# Designing a minibinder against an Arc-like DNA binding domain-containing protein

The target is an Arc-like DNA binding domain-containing protein from Roseobacteraceae.

Target sequence: MTQPENRTFKDQFMLRLPDGLRDRVKDAAEKNGRSMNAEIVQLLEREYPEDTYTAEDFLALLATVTNAPSLDDQINAEETLNKTLQHLRFDFSAHIVNGAVTFLRNGDK

Starting binder sequence: MEIIIPLLAPDKETAEELAKRGIRKLKKLGEKDEVVAVFYIEEDEGKKYLVYKLFDRDGNLLDEKRLRIQ

Predicted structure:
Amino acid sequence: MTQPENRTFKDQFMLRLPDGLRDRVKDAAEKNGRSMNAEIVQLLEREYPEDTYTAEDFLALLATVTNAPSLDDQINAEETLNKTLQHLRFDFSAHIVNGAVTFLRNGDK
Amino acid sequence: MEIIIPLLAPDKETAEELAKRGIRKLKKLGEKDEVVAVFYIEEDEGKKYLVYKLFDRDGNLLDEKRLRIQ
Repeated sequence: MTQPENRTFKDQFMLRLPDGLRDRVKDAAEKNGRSMNAEIVQLLEREYPEDTYTAEDFLALLATVTNAPSLDDQINAEETLNKTLQHLRFDFSAHIVNGAVTFLRNGDK
Repeated sequence: MEIIIPLLAPDKETAEELAKRGIRKLKKLGEKDEVVAVFYIEEDEGKKYLVYKLFDRDGNLLDEKRLRIQ
């Protein structure tokens, strides 16, 4: 977190950990078969997921579903679209109703 | 359960016009459980975002998201 942003782009910083945490992270990383750095990155990605996943893919999938030539193609596109919606943390899902894609929103989120 | 009517627009200004038209159609012809979503692309400081906004038939904003795409 000490790098000037305008000179070079580096995604690294010094992390100071409270007593005992370093050892707990080390033990978890070893148990998971990866380095401490990889273990920390995995935790950070879980808590702060990148929002760049598939928004352009979402738009392309929407177009694909409306133009799919067969029921099998529509079902496969529906499954992929729903995975994308879930990954992007939308609160609605895609369903095929009477051969058309309908977006439904659950009211209990 | 709400049925989302999606509207895709290339920019914010077009999205606002499409939302107005969509809400107007919902008031005239829509079912009670239908809502309108607009999706548009926004560029800010060289980064592109997909913006989603959800409106009910009275024009109230129900939800929104801004997702980086580039």

Every structure and outcome here is a computed prediction of the interface, not a laboratory measurement.

## The fourth strand and the chain ends

Design 1 applies K65S+L67E to the starting binder, which is the reference until a design improves on it. Binder K65 hydrogen-bonds to the backbone of target R89 and lies against F90, while binder L67 contacts target D51, L88 and F90. The variant is expected to be a weaker binder, and the model cannot place it reliably. Serine may be too short, and glutamate ill suited to a hydrophobic patch beside an aspartate, but their effects cannot be separated.

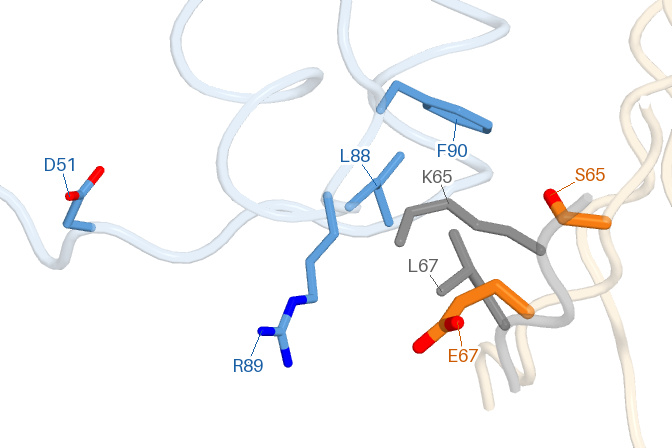
K65S+L67E near target D51, L88, R89 and F90, with old side chains gray, new ones orange and target residues blue. The close-ups each come from a single predicted structure, whose polar contacts are dashed; the text goes by what most predictions agree on, which may be fewer bonds.

Design 2 carries E2I+I69N. Binder E2 forms a salt bridge and a backbone hydrogen bond with target R105, and binder I69 rests on target A55 and E56. Expected binding is about the same. I2 keeps the backbone bond and leans on R105, while N69 contacts T54 and hydrogen-bonds to the A55 backbone. These new contacts may offset those lost.

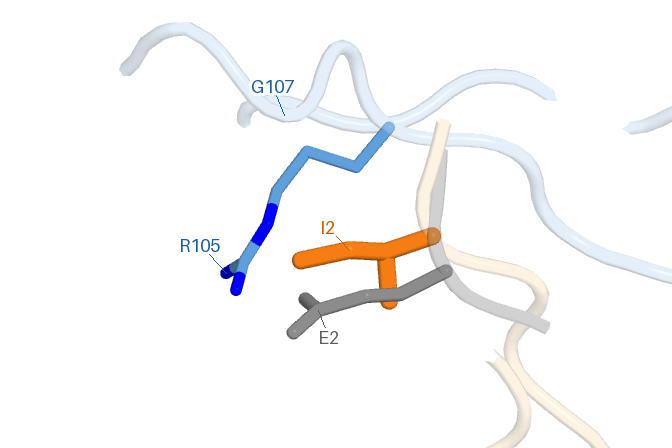
E2I beside target R105 and G107.

## The sheet facing the target's phenylalanines

Design 3 combines F39V+K65R. Binder F39, in the second strand, meets target F58, and K65 meets target R89 and F90. A weaker binder is expected, with no dependable bound arrangement. Arginine preserves lysine's charge, whereas valine loses the ring's reach, making F39V the likelier cause.

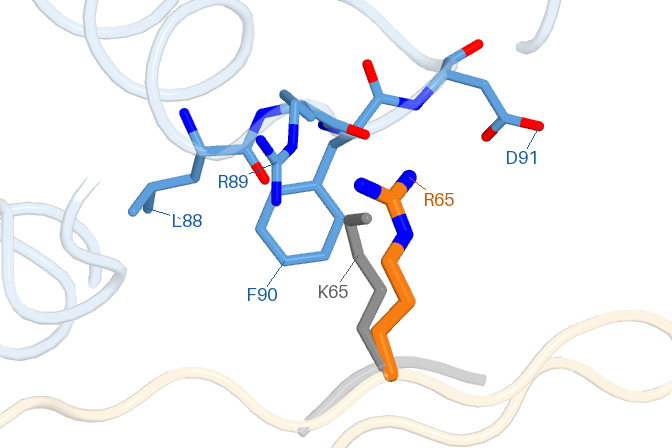
K65R, overlaid on the earlier design's pose, with target L88, R89, F90 and D91.

Design 4, Y52I+K65R, pairs the same replacement of K65 with a change in the third strand, where binder Y52 sits against target F90 and F92. It too is expected to bind more weakly, and its position is uncertain. Isoleucine may fit these rings less well than a flat aromatic side chain, though the shared K65R could also be responsible.

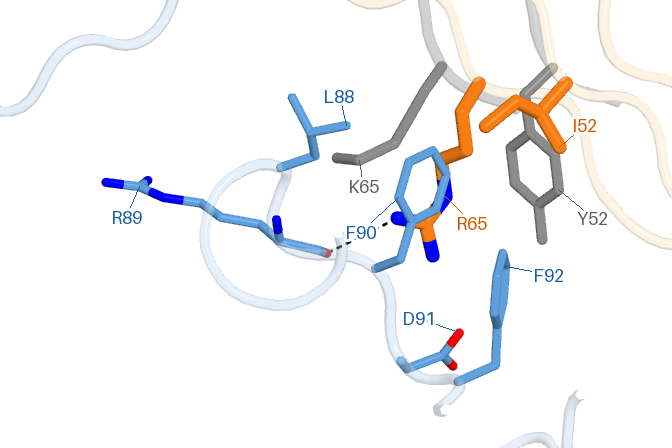
Y52I+K65R near target L88, R89, F90, D91 and F92.

## The edges of the sheet

In design 5, R68P replaces a binder arginine that touches target T52. Predicted binding hardly changes. The proline makes no consistent target contact, which suggests that the T52 contact contributes little.

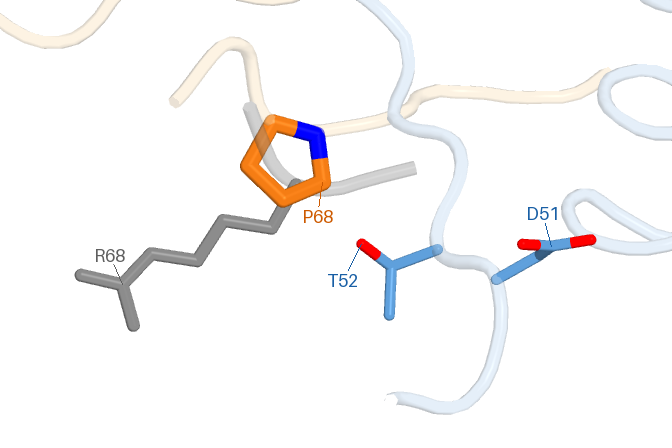
R68P beside target D51 and T52.

Design 6 makes K65R alone, at the binder lysine that meets target R89 and F90. It is expected to bind about as well as the reference. R65 keeps the F90 contact and hydrogen-bonds to the backbones of both L88 and R89, while binder D63 gains a salt bridge with target R105. Either long, basic side chain seems to serve, which points to F39V and Y52I as the liabilities in designs 3 and 4.

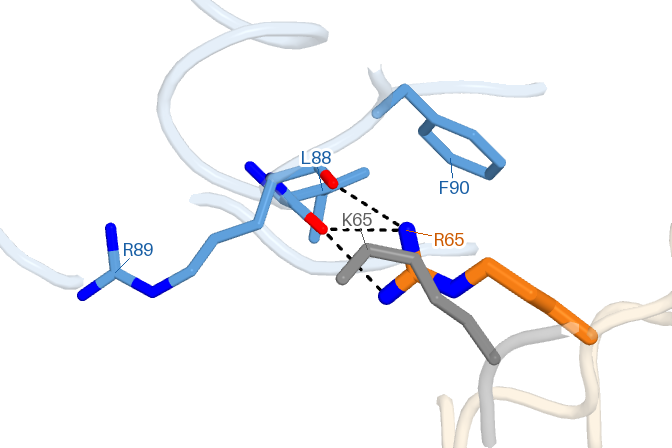
K65R with target L88, R89 and F90.

Design 7 introduces I3V in the binder's first strand, where I3 lies against target L104. The prediction is essentially unchanged. Valine still reaches L104, so the smaller branched side chain appears sufficient.

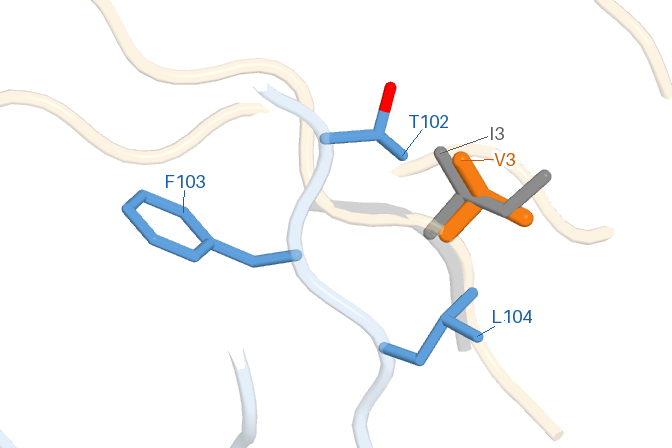
I3V near target T102, F103 and L104.

Design 8, M1Y+I69L, alters both ends of the binder: M1 contacts target L104, and I69 contacts target A55 and E56. It is expected to be neither stronger nor weaker. Y1 only grazes R105, and L69 retains just the A55 contact, so the contacts given up are probably peripheral.

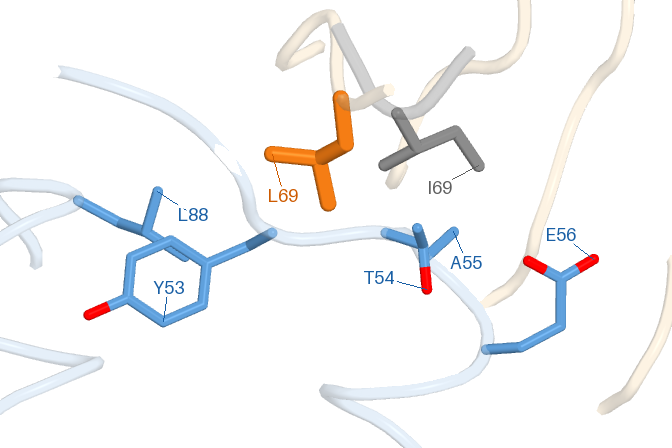
I69L among target Y53, T54, A55, E56 and L88.

## The aromatic patch and its surroundings

Design 9 joins F39M+R68L, replacing the binder residues that touch target F58 and T52, respectively. The expectation is a weaker binder, and no well-defined complex emerges. Since position 68 tolerates proline, suspicion falls on F39M: flexible methionine may be a poor stand-in for a rigid ring.

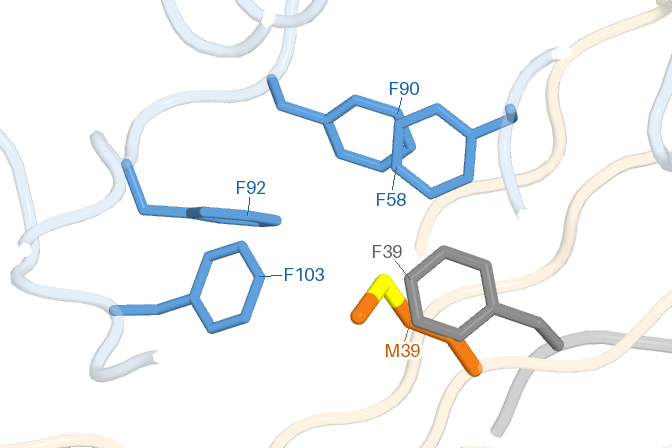
F39M facing target F58, F90, F92 and F103.

Design 10 carries E2D+Y52F. Binder E2 pairs with target R105, and binder Y52 rests against target F90 and F92. Binding is predicted to stay level. D2 preserves the salt bridge and backbone bond, and the new phenylalanine meets both target rings, so the tyrosine hydroxyl appears dispensable.

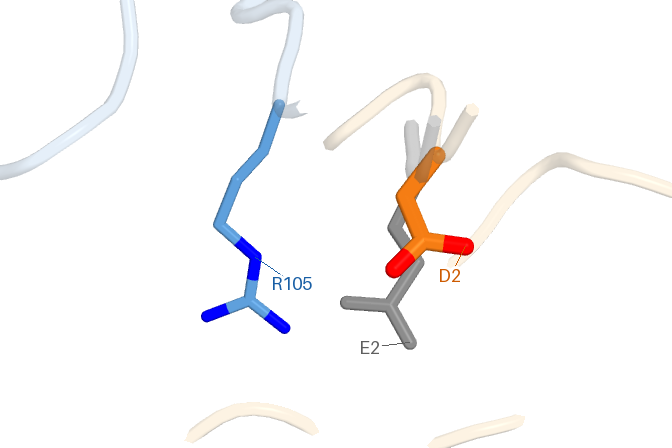
E2D beside target R105.

Design 11 makes Y52I by itself, removing the binder ring next to target F90 and F92. This variant is expected to be a weaker binder and cannot be positioned with confidence. Here the loss belongs to a single substitution. Because phenylalanine is tolerated, the position probably needs aromatic shape as well as hydrophobicity.

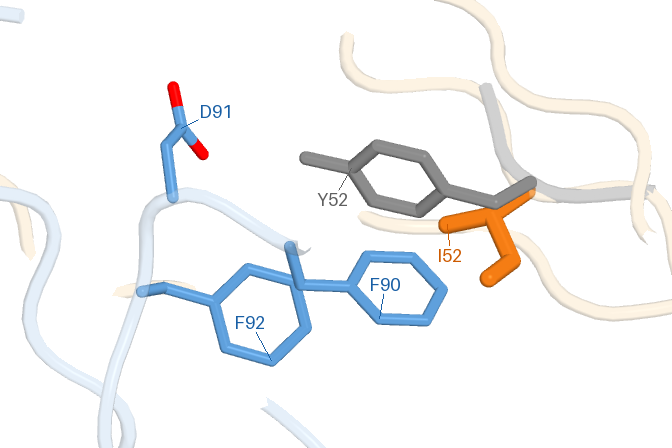
Y52I, overlaid on the earlier design's pose, with target F90, D91 and F92.

In design 12, L54Y enlarges a third-strand binder residue that contacts target R105. Expected binding is weaker, and the placement is unreliable. Other designs lose the L54 contact without penalty, so crowding by the bulky ring is a likelier explanation than the loss of that contact.

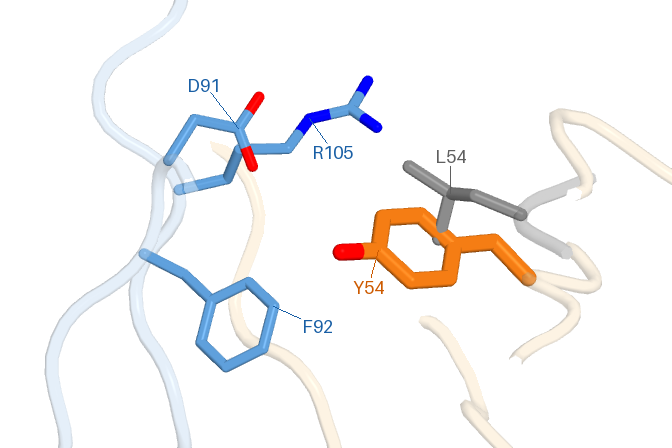
L54Y near target D91, F92 and R105.

Design 13 applies M1D+F39Y, where binder M1 touches target L104 and binder F39 touches target F58. Again a weaker binder is expected, without a trustworthy bound structure. Burying a hydroxyl among hydrophobic residues may be costly, although the new charge at position 1 could contribute. All three replacements of F39 accompany predicted losses, but none is tested alone.

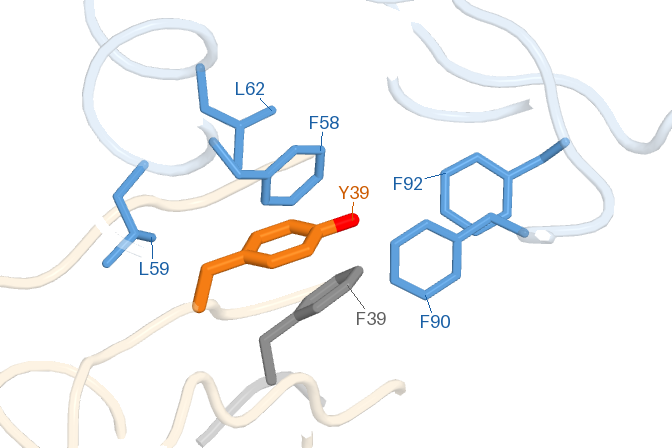
F39Y among target F58, L59, L62, F90 and F92.

## The flanks of the aromatic patch

Design 14 combines D63E+I69M. Binder D63 sits near the like charge of target D91, and binder I69 contacts target A55 and E56. This design is expected to be a stronger binder and becomes the reference. E63 remains near D91 but forms a salt bridge with R105, while M69 spreads across Y53, T54, A55 and L88. Binder F39 also gains contact with target F92. The longer reach of either new side chain may help, but neither substitution is isolated.

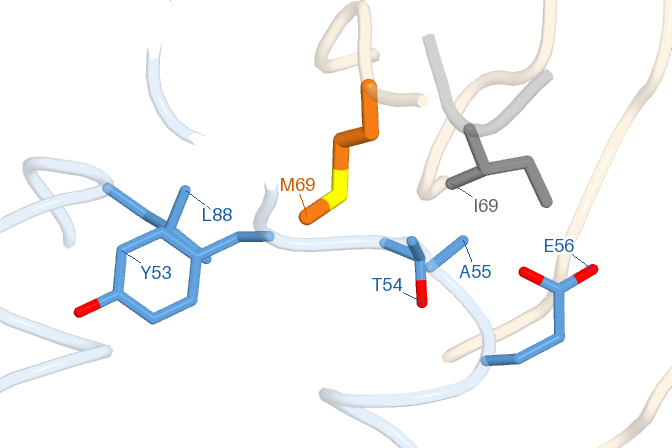
I69M with target Y53, T54, A55, E56 and L88.

Design 15 adds L8S+K65R. In this reference, binder L8 lies against target L59 and L62, and K65 still meets target R89 and F90. A stronger binder is expected, and both substitutions carry forward. S8 only brushes the two leucines, binder P6 gains contact with target L62, and R65 adds a hydrogen bond to the L88 backbone. K65R alone was neutral in the starting binder, so the smaller residue at position 8 may let the strand settle against the target helix, though the two could act together.

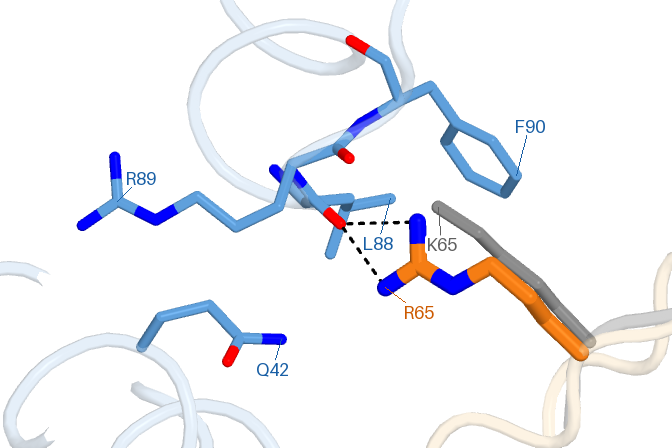
K65R near target Q42, L88, R89 and F90.

Design 16 introduces I41G, removing a second-strand binder side chain that now contacts target A55, E56 and L59. It is expected to be a stronger binder still and becomes the reference. G41 makes only glancing contact with L59, but binder S8 now hydrogen-bonds to the L59 backbone and rests against target L62 and A63. Removing bulk plausibly lets this helix sit more snugly on the binder's sheet.

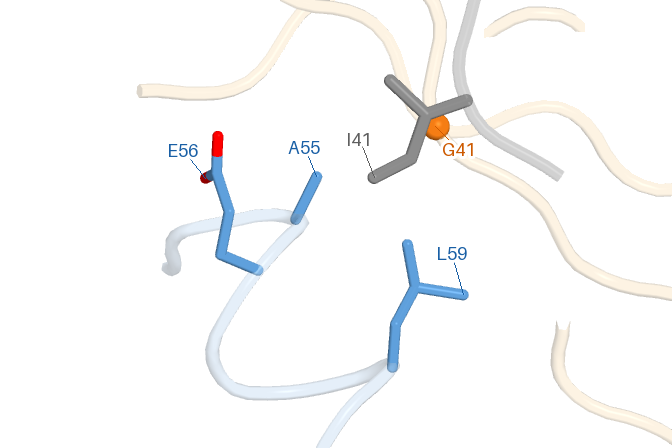
I41G opposite target A55, E56 and L59.

## The first strand

Design 17 carries I4Q+P6M. Binder I4 contacts target F92, F103 and R105 and shares a backbone hydrogen bond with F103, while binder P6 lies against target L62 and F103. The variant is expected to be a far weaker binder. Q4 holds no steady contact, M6 meets L62, F92 and F103, and binder I3 takes over the backbone bond to F103. The E2 salt bridge and the S8 hydrogen bond disappear. The strand pairing seems to slip by one residue, perhaps because polar glutamine suits the aromatic site poorly, though P6M may share responsibility.

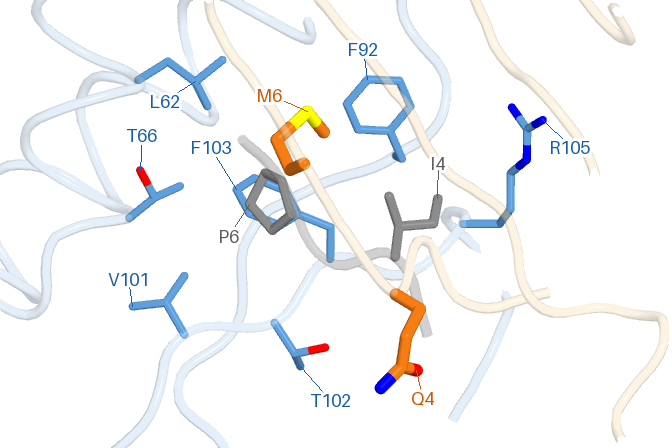
I4Q+P6M near target L62, T66, F92, V101, T102, F103 and R105.

## The assembled interface

Design 16 is the best overall, carrying L8S+I41G+D63E+K65R+I69M. It is expected to be a far stronger binder than the starting sequence, and its interface is modelled with confidence.

Final binder sequence: MEIIIPLSAPDKETAEELAKRGIRKLKKLGEKDEVVAVFYGEEDEGKKYLVYKLFDRDGNLLEERRLRMQ

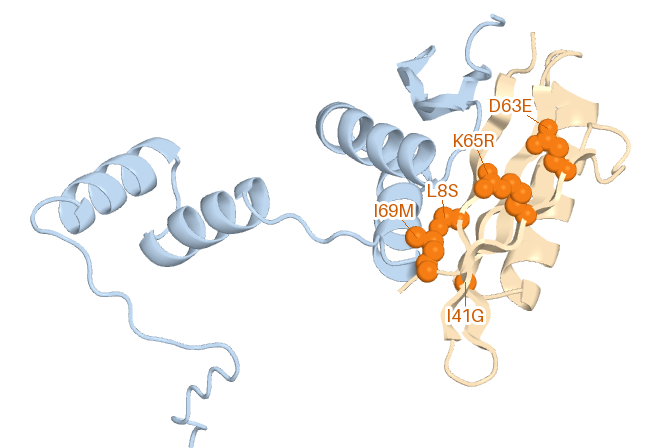
The final complex, with the target pale blue, the binder pale orange and side chains that differ from the start as orange spheres.

## What the target asks of a binder

The predictions favor a hydrophobic sheet covering target F58, F90, F92 and F103. Binder position 52 needs an aromatic ring, and position 39 appears to prefer phenylalanine. Binder I4 and P6 accompany the strand pairing at target F103, while binder L50 covers target F58 and L59, and binder L67 covers target L88 and F90.

Opposite the target helix bearing L59 and L62, the predictions favor small binder residues: glycine at 41 and, less certainly, serine at 8. At the rim, the favored combination has glutamate at 63 pairing with target R105, a long basic residue at 65 reaching the backbone around target R89, and methionine at 69 lying against target A55 and L88. Binder positions 2, 3 and 68 tolerate some variation.

The clearest substitutions to avoid are isoleucine at 52 and tyrosine at 54. On the evidence of paired substitutions, the predictions also disfavor replacing F39, introducing K65S+L67E and, most sharply, disturbing the first strand with I4Q+P6M.